# Refining a minibinder against PTS sugar transporter subunit IIB

The target is subunit IIB of a bacterial PTS sugar transporter, or possibly one domain of it.

Target sequence: MAKRLKLLTVCGFGVGTSLILKMTIEKVLKGNGIDAEVTNGDVTTASGAGADVIFTSNELYSQLKGNVSVPVIQIDNFMSSDEISEKALPVINKLI

The site combines loop residues, including F13 and D76 through M79, with helical residues such as T17, I20, M23, K27 and E59. The binder is a helical miniprotein of 78 residues.

Starting design: SLHYSFEDVMRALKAIKARAEELLEKGEVHEEDLKEGLRMMKHIRRYVLESGEFSEKEIEEFERLFNEIMGKLERLQQ

A model of the two together, with the target as the first chain:
């Protein structure tokens, strides 16, 4: 039985920025044949969300990294599939 | 290849607009949240203008909404 990863996006400016990040992650996952759940979360509740990996902005990275026990991936350009692939796939591939 | 449709772009802009309006109404904004919003707007505009994926009509519609949102974000910086 394959484990389905839970990936969490955490953004400070809200739904608009997290929507783009989620879409880009989903497109990268699809292009690599990876089945994972991508959801949006809040910086204040991220530690309790049960996520396997957290994606976040430059601005929230240090706050989240200090408060969670799972990998936190910092993304500068939420529209860059290249950046997301480069940073995320090594982490994700170790977990599936 | 990875593409964002015009609908995706405009949906993202509308959500960013709504967040900017919420922050203007509350009068309470964290500098880091505003930095994130401004950076995303920069990346969205670059994609729309440089990807070659959008018609002149779509770019014109995008720029009208984009400029409206930037006006709101500038008010938040003050």
């Amino acid at each position: 039985m394959a484990k389905r990863l839970k990936l969490l996006t955490v953004c400070g400016f809200g739904v608009g920025t997290s929507l783009i990040l989620k879409m880009t992650i989903e497109k990268v996952l699809k292009g690599n044949g990876i089945d994972a759940e991508v959801t949006n979360g809040d910086v204040t509740t991220a530690s309790g969300a049960g996520a396997d990996v957290i994606f976040t902005s430059n601005e929230l990275y240090s706050q989240l990294k200090g408060n969670v026990s799972v990998p936190v991936i910092q993304i500068d350009n939420f529209m860059s599939s290249d950046e997301i692939s480069e940073k995320a796939l090594p982490v994700i591939n170790k977990l599936i | 290849s990875l593409h964002y449709s015009f609908e995706d772009v405009m949906r993202a802009l509308k959500a960013i607009k709504a967040r900017a309006e919420e922050l203007l109404e509350k009068g309470e904004v964290h500098e880091e949240d505003l930095k994130e919003g401004l950076r995303m707007m920069k990346h969205i505009r670059r994609y729309v203008l440089e990807s070659g994926e959008f018609s002149e009509k779509e770019i014109e519609e995008f720029e009208r909404l984009f400029n409206e949102i930037m006006g709101k974000l500038e008010r938040l910086q003050q």

All structures and effects on binding described here are computed predictions, not laboratory measurements. Each variant makes replacements in the binder and is compared with the running best, initially the starting design. Replacements carry forward only where stated.

## 1. V9L

Problem: What happens when a valine in helix 1 lengthens to leucine?

Solution: V9L is predicted to be beneficial and becomes the running best. Valine has no consistent target contact, whereas leucine just reaches target I20 and M79. The added reach probably helps fill a hydrophobic gap, although binder Y4 loses contact with target M23.

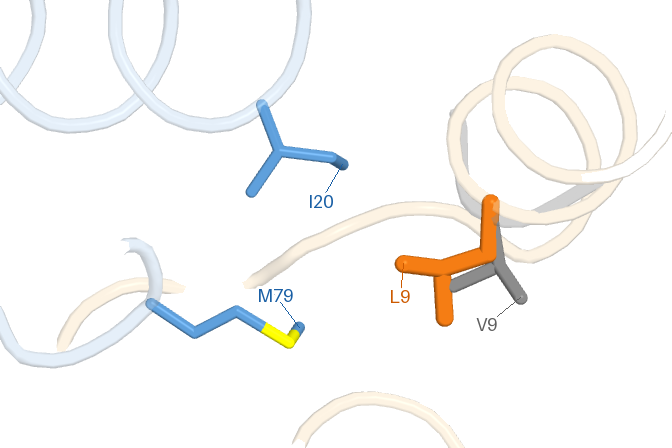
V9L beside target I20 and M79, with the old side chain gray, the new one orange and target residues blue. Throughout, dashed lines are the polar contacts of just the one model drawn; a bond that most other predictions lack is treated as absent in the text.

## 2. E32Y

Problem: How does tyrosine fare in place of a helix 2 glutamate?

Solution: E32Y is expected to reduce affinity. Both side chains rest against target E59, so the local contacts offer little explanation. Elsewhere, binder R19 loses its hydrogen bond to the target F13 backbone, and binder R39 leaves target N58.

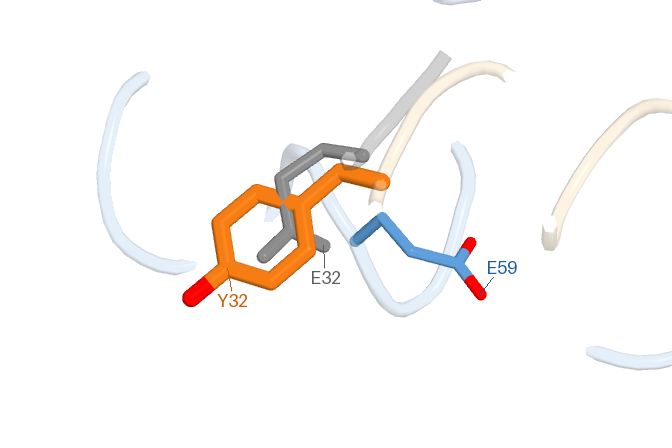
E32Y with target E59.

## 3. M40D

Problem: What does aspartate do at position 40 in helix 2?

Solution: M40D is predicted to be strongly deleterious. Methionine lies against target T17, I20 and F78, and the shorter aspartate no longer reaches I20. A charge in these largely nonpolar surroundings probably gives up water without adequate compensation.

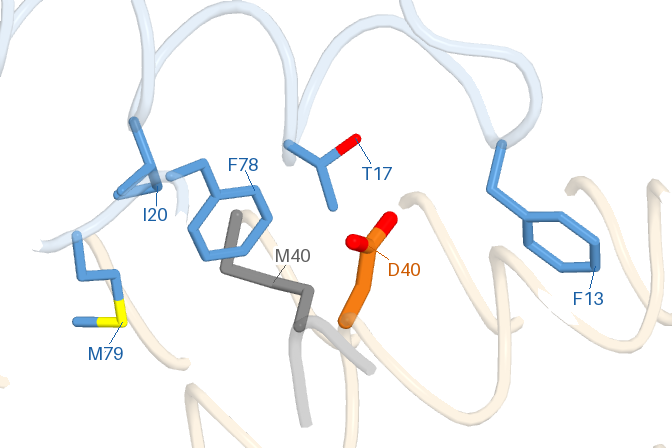
M40D among target F13, T17, I20, F78 and M79.

## 4. R39F

Problem: How does exchanging a helix 2 arginine for phenylalanine affect binding?

Solution: The variant is predicted to bind worse. Arginine touches target N58 and forms salt bridges with target E59 and D76, while phenylalanine only leans on target N77. An uncharged ring seems a poor match for this acidic patch.

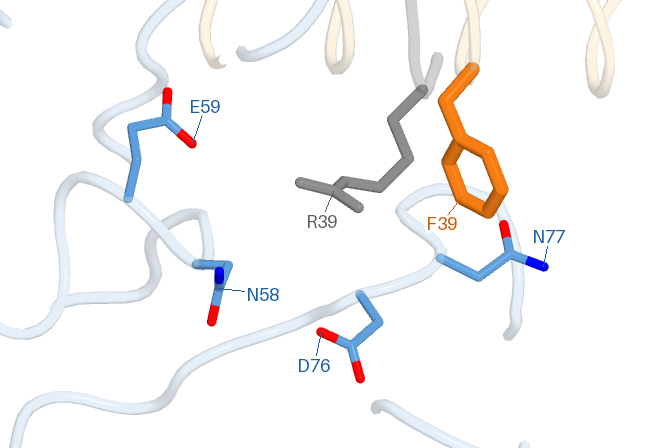
R39F with target N58, E59, D76 and N77.

## 5. L34E

Problem: What follows when L34 in helix 2 becomes glutamate?

Solution: By the model, L34E is less likely to bind. Either residue only grazes target F13, but binder R19, D33 and R39 each lose a contact. The effect may be indirect, perhaps through disturbed packing within the binder.

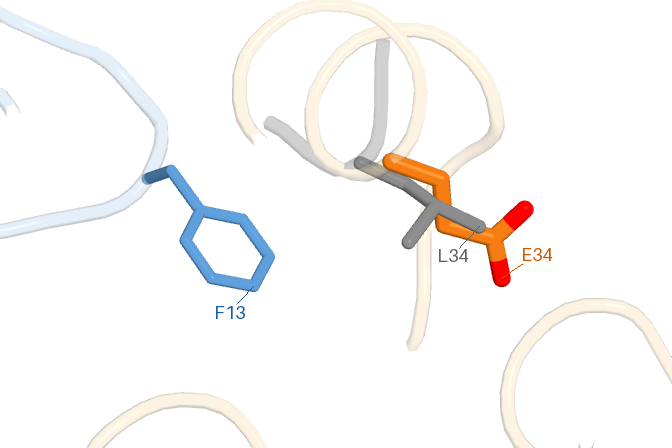
L34E near target F13.

## 6. I16Q

Problem: What is the effect of glutamine at position 16 in helix 1?

Solution: Predicted affinity falls with I16Q. Isoleucine covers target F13 and G16, whereas glutamine keeps only F13. Glycine has no side chain, and the surface it leaves open likely suits a branched hydrocarbon better than a polar amide.

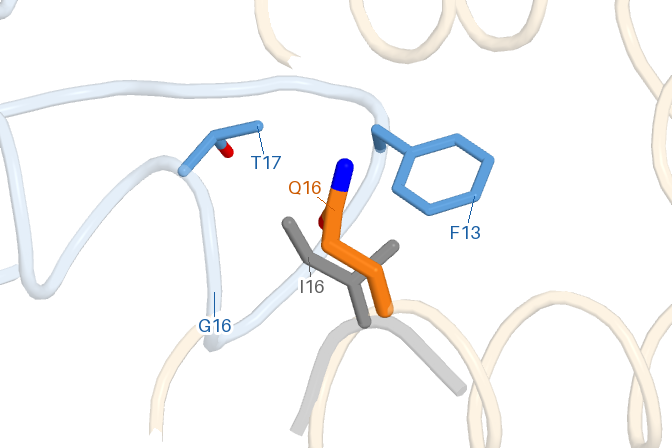
I16Q with target F13, G16 and T17.

## 7. E32M+E36M+R39A

Problem: What happens when three charged residues in helix 2 turn nonpolar?

Solution: This variant is predicted to bind far worse. Binder E36 hydrogen-bonds to target T17 and S57 and to the backbone of target G12 and F13. Methionine packs in the same area but makes none of those bonds. Alanine at 39 gives up the salt bridges, while position 32 still touches target E59. Losing this polar network is a plausible cause, though the blame cannot be divided.

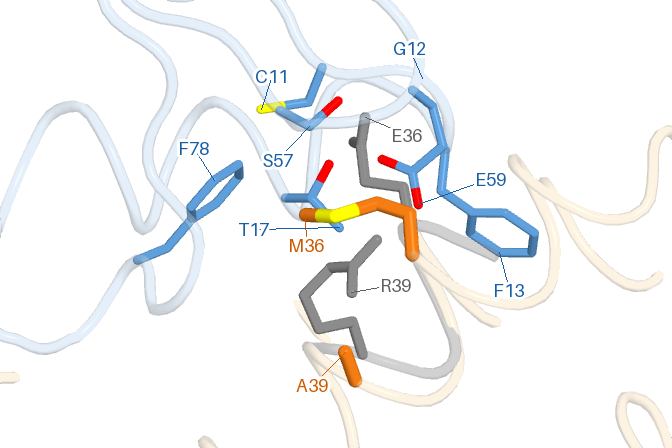
E36M and R39A with target C11, G12, F13, T17, S57, E59 and F78.

## 8. R11F+L23Y+E32T

Problem: How do two aromatic rings in helix 1 and a threonine in helix 2 fare together?

Solution: The combination is expected to reduce affinity. Phenylalanine at 11 firms up a faint contact with target L19, and positions 23 and 32 keep their partners, target F13 and E59. Binder I44 loses target M79 and binder R19 loses its hydrogen bond, but no single cause stands out.

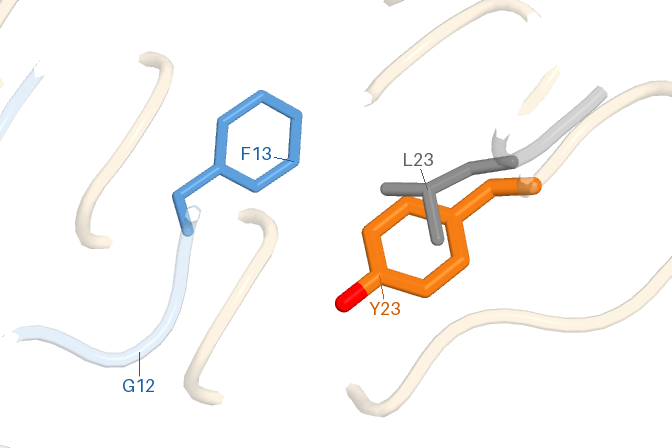
L23Y beside target G12 and F13.

## 9. L9I+D33L+I44N

Problem: What comes of pairing L9I in helix 1 with D33L and I44N in helix 2?

Solution: The predicted effect is strongly deleterious. Leucine at 33 adds target F13 to aspartate's contact with G12. However, isoleucine at 9 no longer reaches target I20, and asparagine at 44 only brushes target M79, where isoleucine sits firmly. Thinner hydrophobic cover here may contribute, but the replacements are not separated.

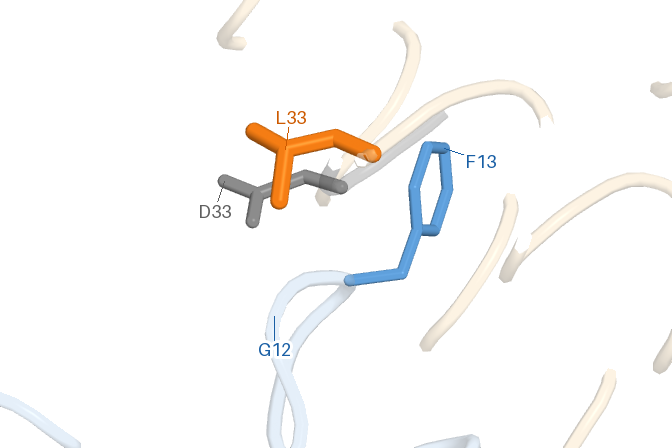
D33L with target G12 and F13.

## 10. L2Q+Y4F+L23V

Problem: How does the binder respond to two replacements in its N-terminal loop and one in helix 1?

Solution: Together they are predicted to be neutral. Glutamine at 2 trades contact with target K27 for a hydrogen bond to target D82. Phenylalanine at 4 loses tyrosine's hydrogen bonds to target T24 and the M79 backbone, and its K27 contact, but gains target I20 and M23. Valine at 23 falls short of target F13. Gains and losses may cancel.

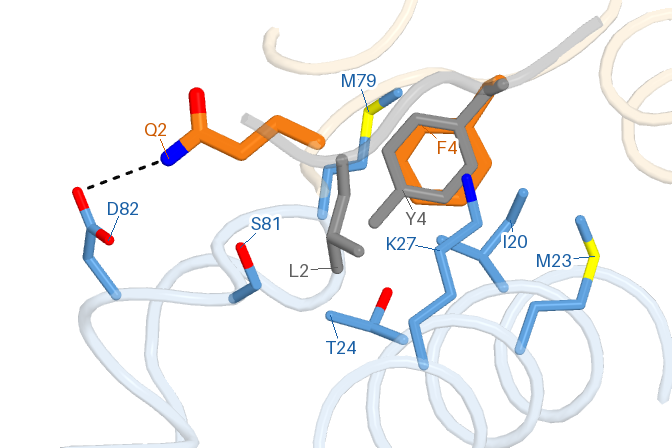
Y4F and L2Q with target I20, M23, T24, K27, M79, S81 and D82.

## 11. R19M

Problem: What does methionine do in place of R19 in helix 1?

Solution: R19M is less likely to bind, according to the model. Methionine preserves the packing against target F13 but cannot make arginine's hydrogen bond to that residue's backbone. The lost bond may be only part of the reason, since the positive charge also disappears.

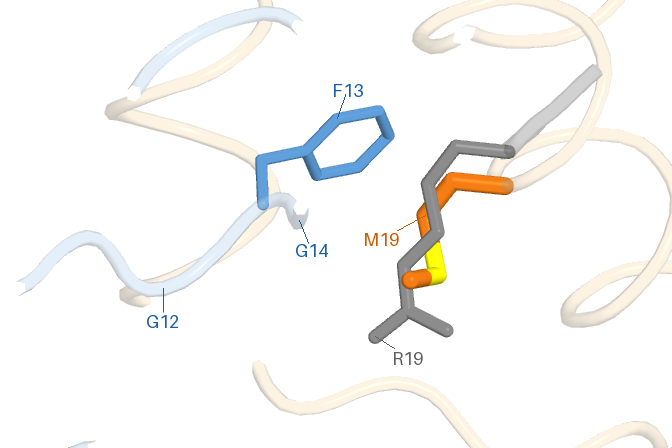
R19M beside target G12, F13 and G14.

## 12. L73Y

Problem: What happens when a leucine in helix 3 becomes tyrosine?

Solution: L73Y is expected to reduce affinity sharply. Both residues contact target F13, and the only loss is between binder L2 and target S81, which hardly explains so large a change. The bigger ring may crowd the binder's helices around F13.

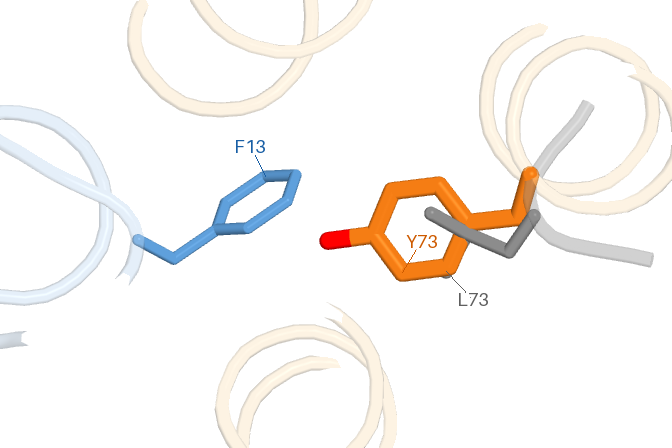
L73Y with target F13.

## 13. Y4F+L9H+H43R

Problem: How do replacements in the N-terminal loop, helix 1 and helix 2 combine?

Solution: Predicted binding is far worse. Arginine at 43 gains a salt bridge and a backbone hydrogen bond with target D76 but drops histidine's contact with target M79. Y4F again exchanges hydrogen bonds for packing, and the more polar histidine at 9 loses target I20. Since Y4F also appears in a neutral variant, the other two are likelier suspects.

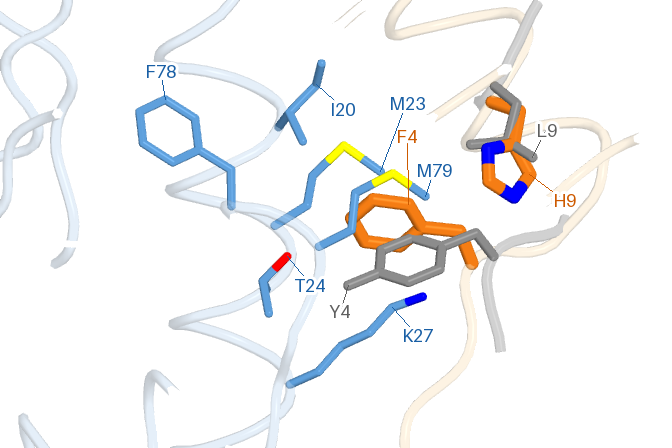
Y4F and L9H with target I20, M23, T24, K27, F78 and M79.

## 14. D33G

Problem: What is the effect of removing the side chain at position 33 in helix 2?

Solution: D33G leaves predicted affinity about the same. Aspartate rests on target G12, while glycine only skims G12 and F13, so this side chain appears dispensable. Binder R19 also loses its hydrogen bond, suggesting that this loss alone does not explain the earlier setbacks.

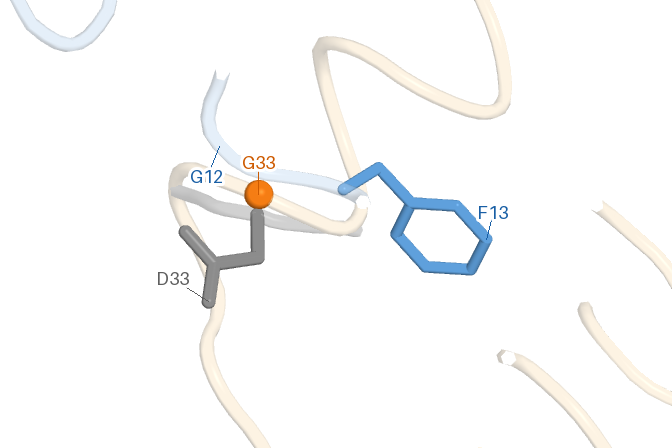
D33G near target G12 and F13.

## 15. L2S

Problem: How does serine compare with leucine at position 2 in the N-terminal loop?

Solution: The replacement is predicted to be neutral. Leucine lies against target K27 and S81, whereas serine hydrogen-bonds to S81 and to the backbone of target M79 and S81. This loop position seems to accept either packing or polar contacts.

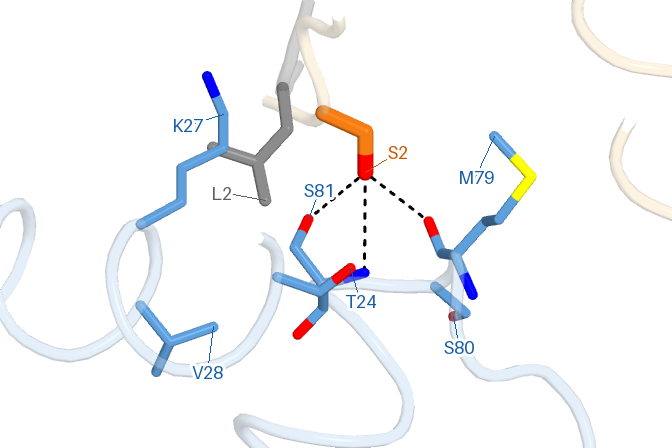
L2S with target T24, K27, V28, M79, S80 and S81.

## 16. I44W

Problem: What follows when I44 in helix 2 grows to tryptophan?

Solution: By the model, I44W is much less likely to bind. Tryptophan keeps target M79 and adds I20, but binder Y4, R19 and E36 each lose a contact. The bulky ring may displace the binder, so an extra local contact need not mean a better fit.

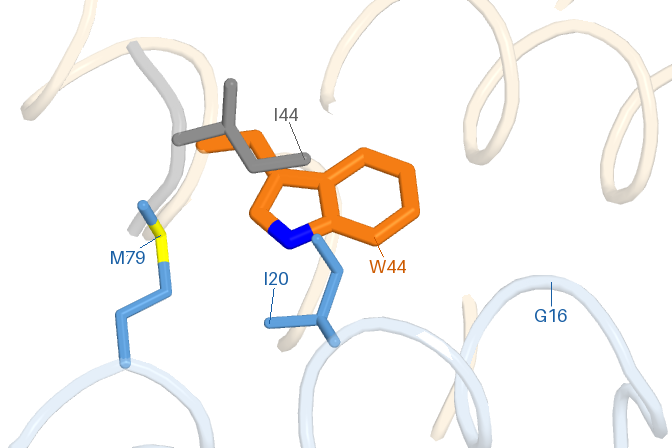
I44W among target G16, I20 and M79.

## 17. D8I+E32W+K35A

Problem: What happens when one charged residue in helix 1 and two in helix 2 become nonpolar?

Solution: The set is predicted to be deleterious. Position 8 still touches target M23, positions 32 and 35 still touch target E59, and tryptophan adds target L60. Removing lysine's positive charge near E59 may cost something, but the contacts do not identify a cause.

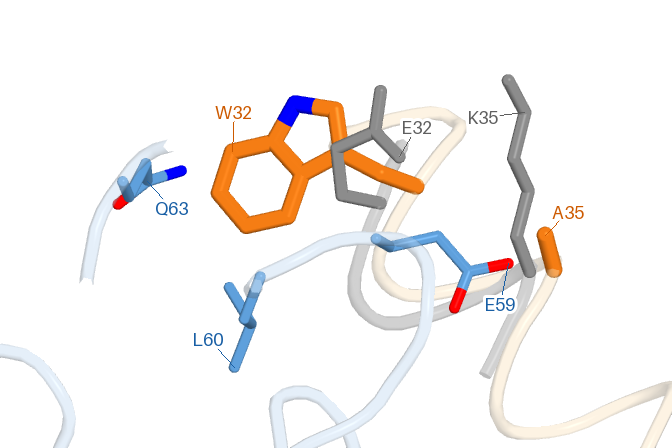
E32W and K35A with target E59, L60 and Q63.

## 18. M40L

Problem: What does leucine do at position 40 in helix 2?

Solution: M40L is expected to enhance affinity and joins V9L in the running best. Leucine retains methionine's contacts with target T17, I20 and F78 and adds M79. Considered alongside M40D, this suggests a hydrophobic pocket that a branched, less flexible side chain fills well.

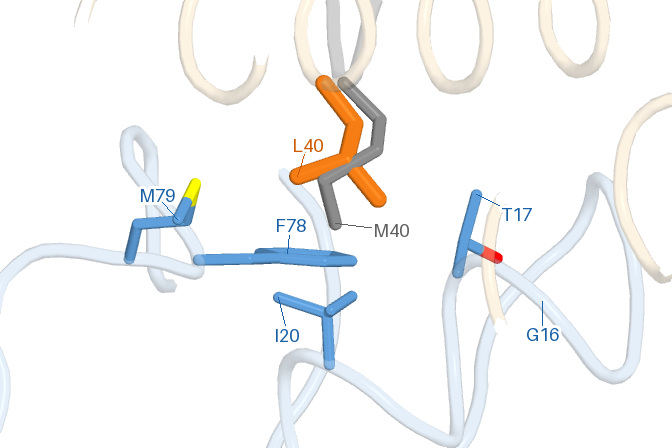
M40L among target G16, T17, I20, F78 and M79.

## 19. L2I+D33G+G37A

Problem: How does L2I in the N-terminal loop combine with D33G and G37A in helix 2?

Solution: The variant is predicted to bind better, and all three replacements carry forward. Isoleucine keeps leucine's contacts with target K27 and S81, and glycine at 33 loosens contact with target G12 and F13. Alanine at 37 settles against F13, which the former glycine only grazes. That methyl group, along with alanine's preference for helices, could explain the gain, but G37A is never tested alone.

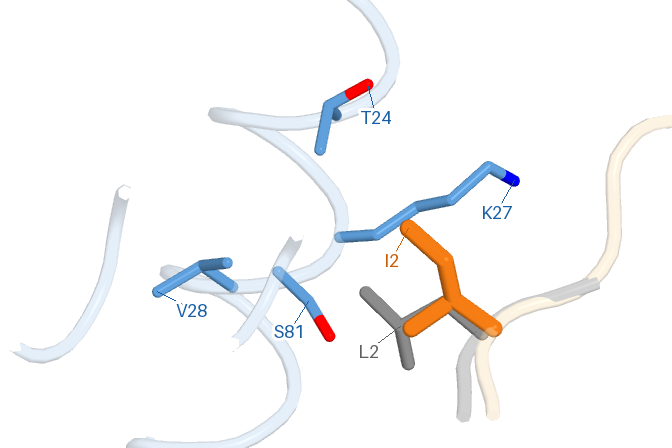
L2I with target T24, K27, V28 and S81.

## The final design

The best design overall carries L2I+V9L+D33G+G37A+M40L and is predicted to bind far better than the start, with a confidently modelled interface.

Final sequence: SIHYSFEDLMRALKAIKARAEELLEKGEVHEEGLKEALRLMKHIRRYVLESGEFSEKEIEEFERLFNEIMGKLERLQQ

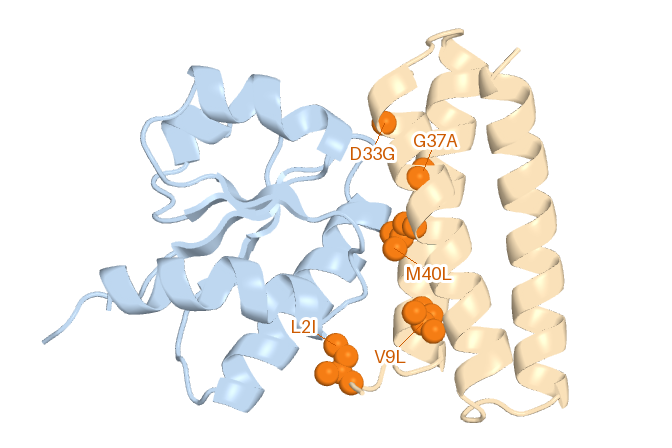
The final complex, with the target pale blue, the binder pale orange and side chains that differ from the start as orange spheres.

## What this target wants

The predictions favor medium-sized aliphatic side chains against the hydrophobic patch of target I20, F78 and M79: leucine at binder positions 9 and 40, and isoleucine at 44. Around target F13, they favor binder I16 and L73, with R19 retained and possibly alanine at 37.

The polar part of the site appears to need specific partners. Binder R39 pairs with target E59 and D76. In the final model, binder E36 hydrogen-bonds to target T17, S57 and the G12 backbone despite the nearby negative charge of E59, although it is never replaced alone. Binder Y4 ties the N-terminal loop to target T24, K27 and M79, while positions 2 and 33 seem tolerant.

The predictions argue against acidic residues at binder positions 34 and 40, glutamine at 16, and bulky rings at 32, 39, 44 and 73. On the whole, they favor modest changes that tighten hydrophobic packing while preserving the polar network of binder E36 and R39.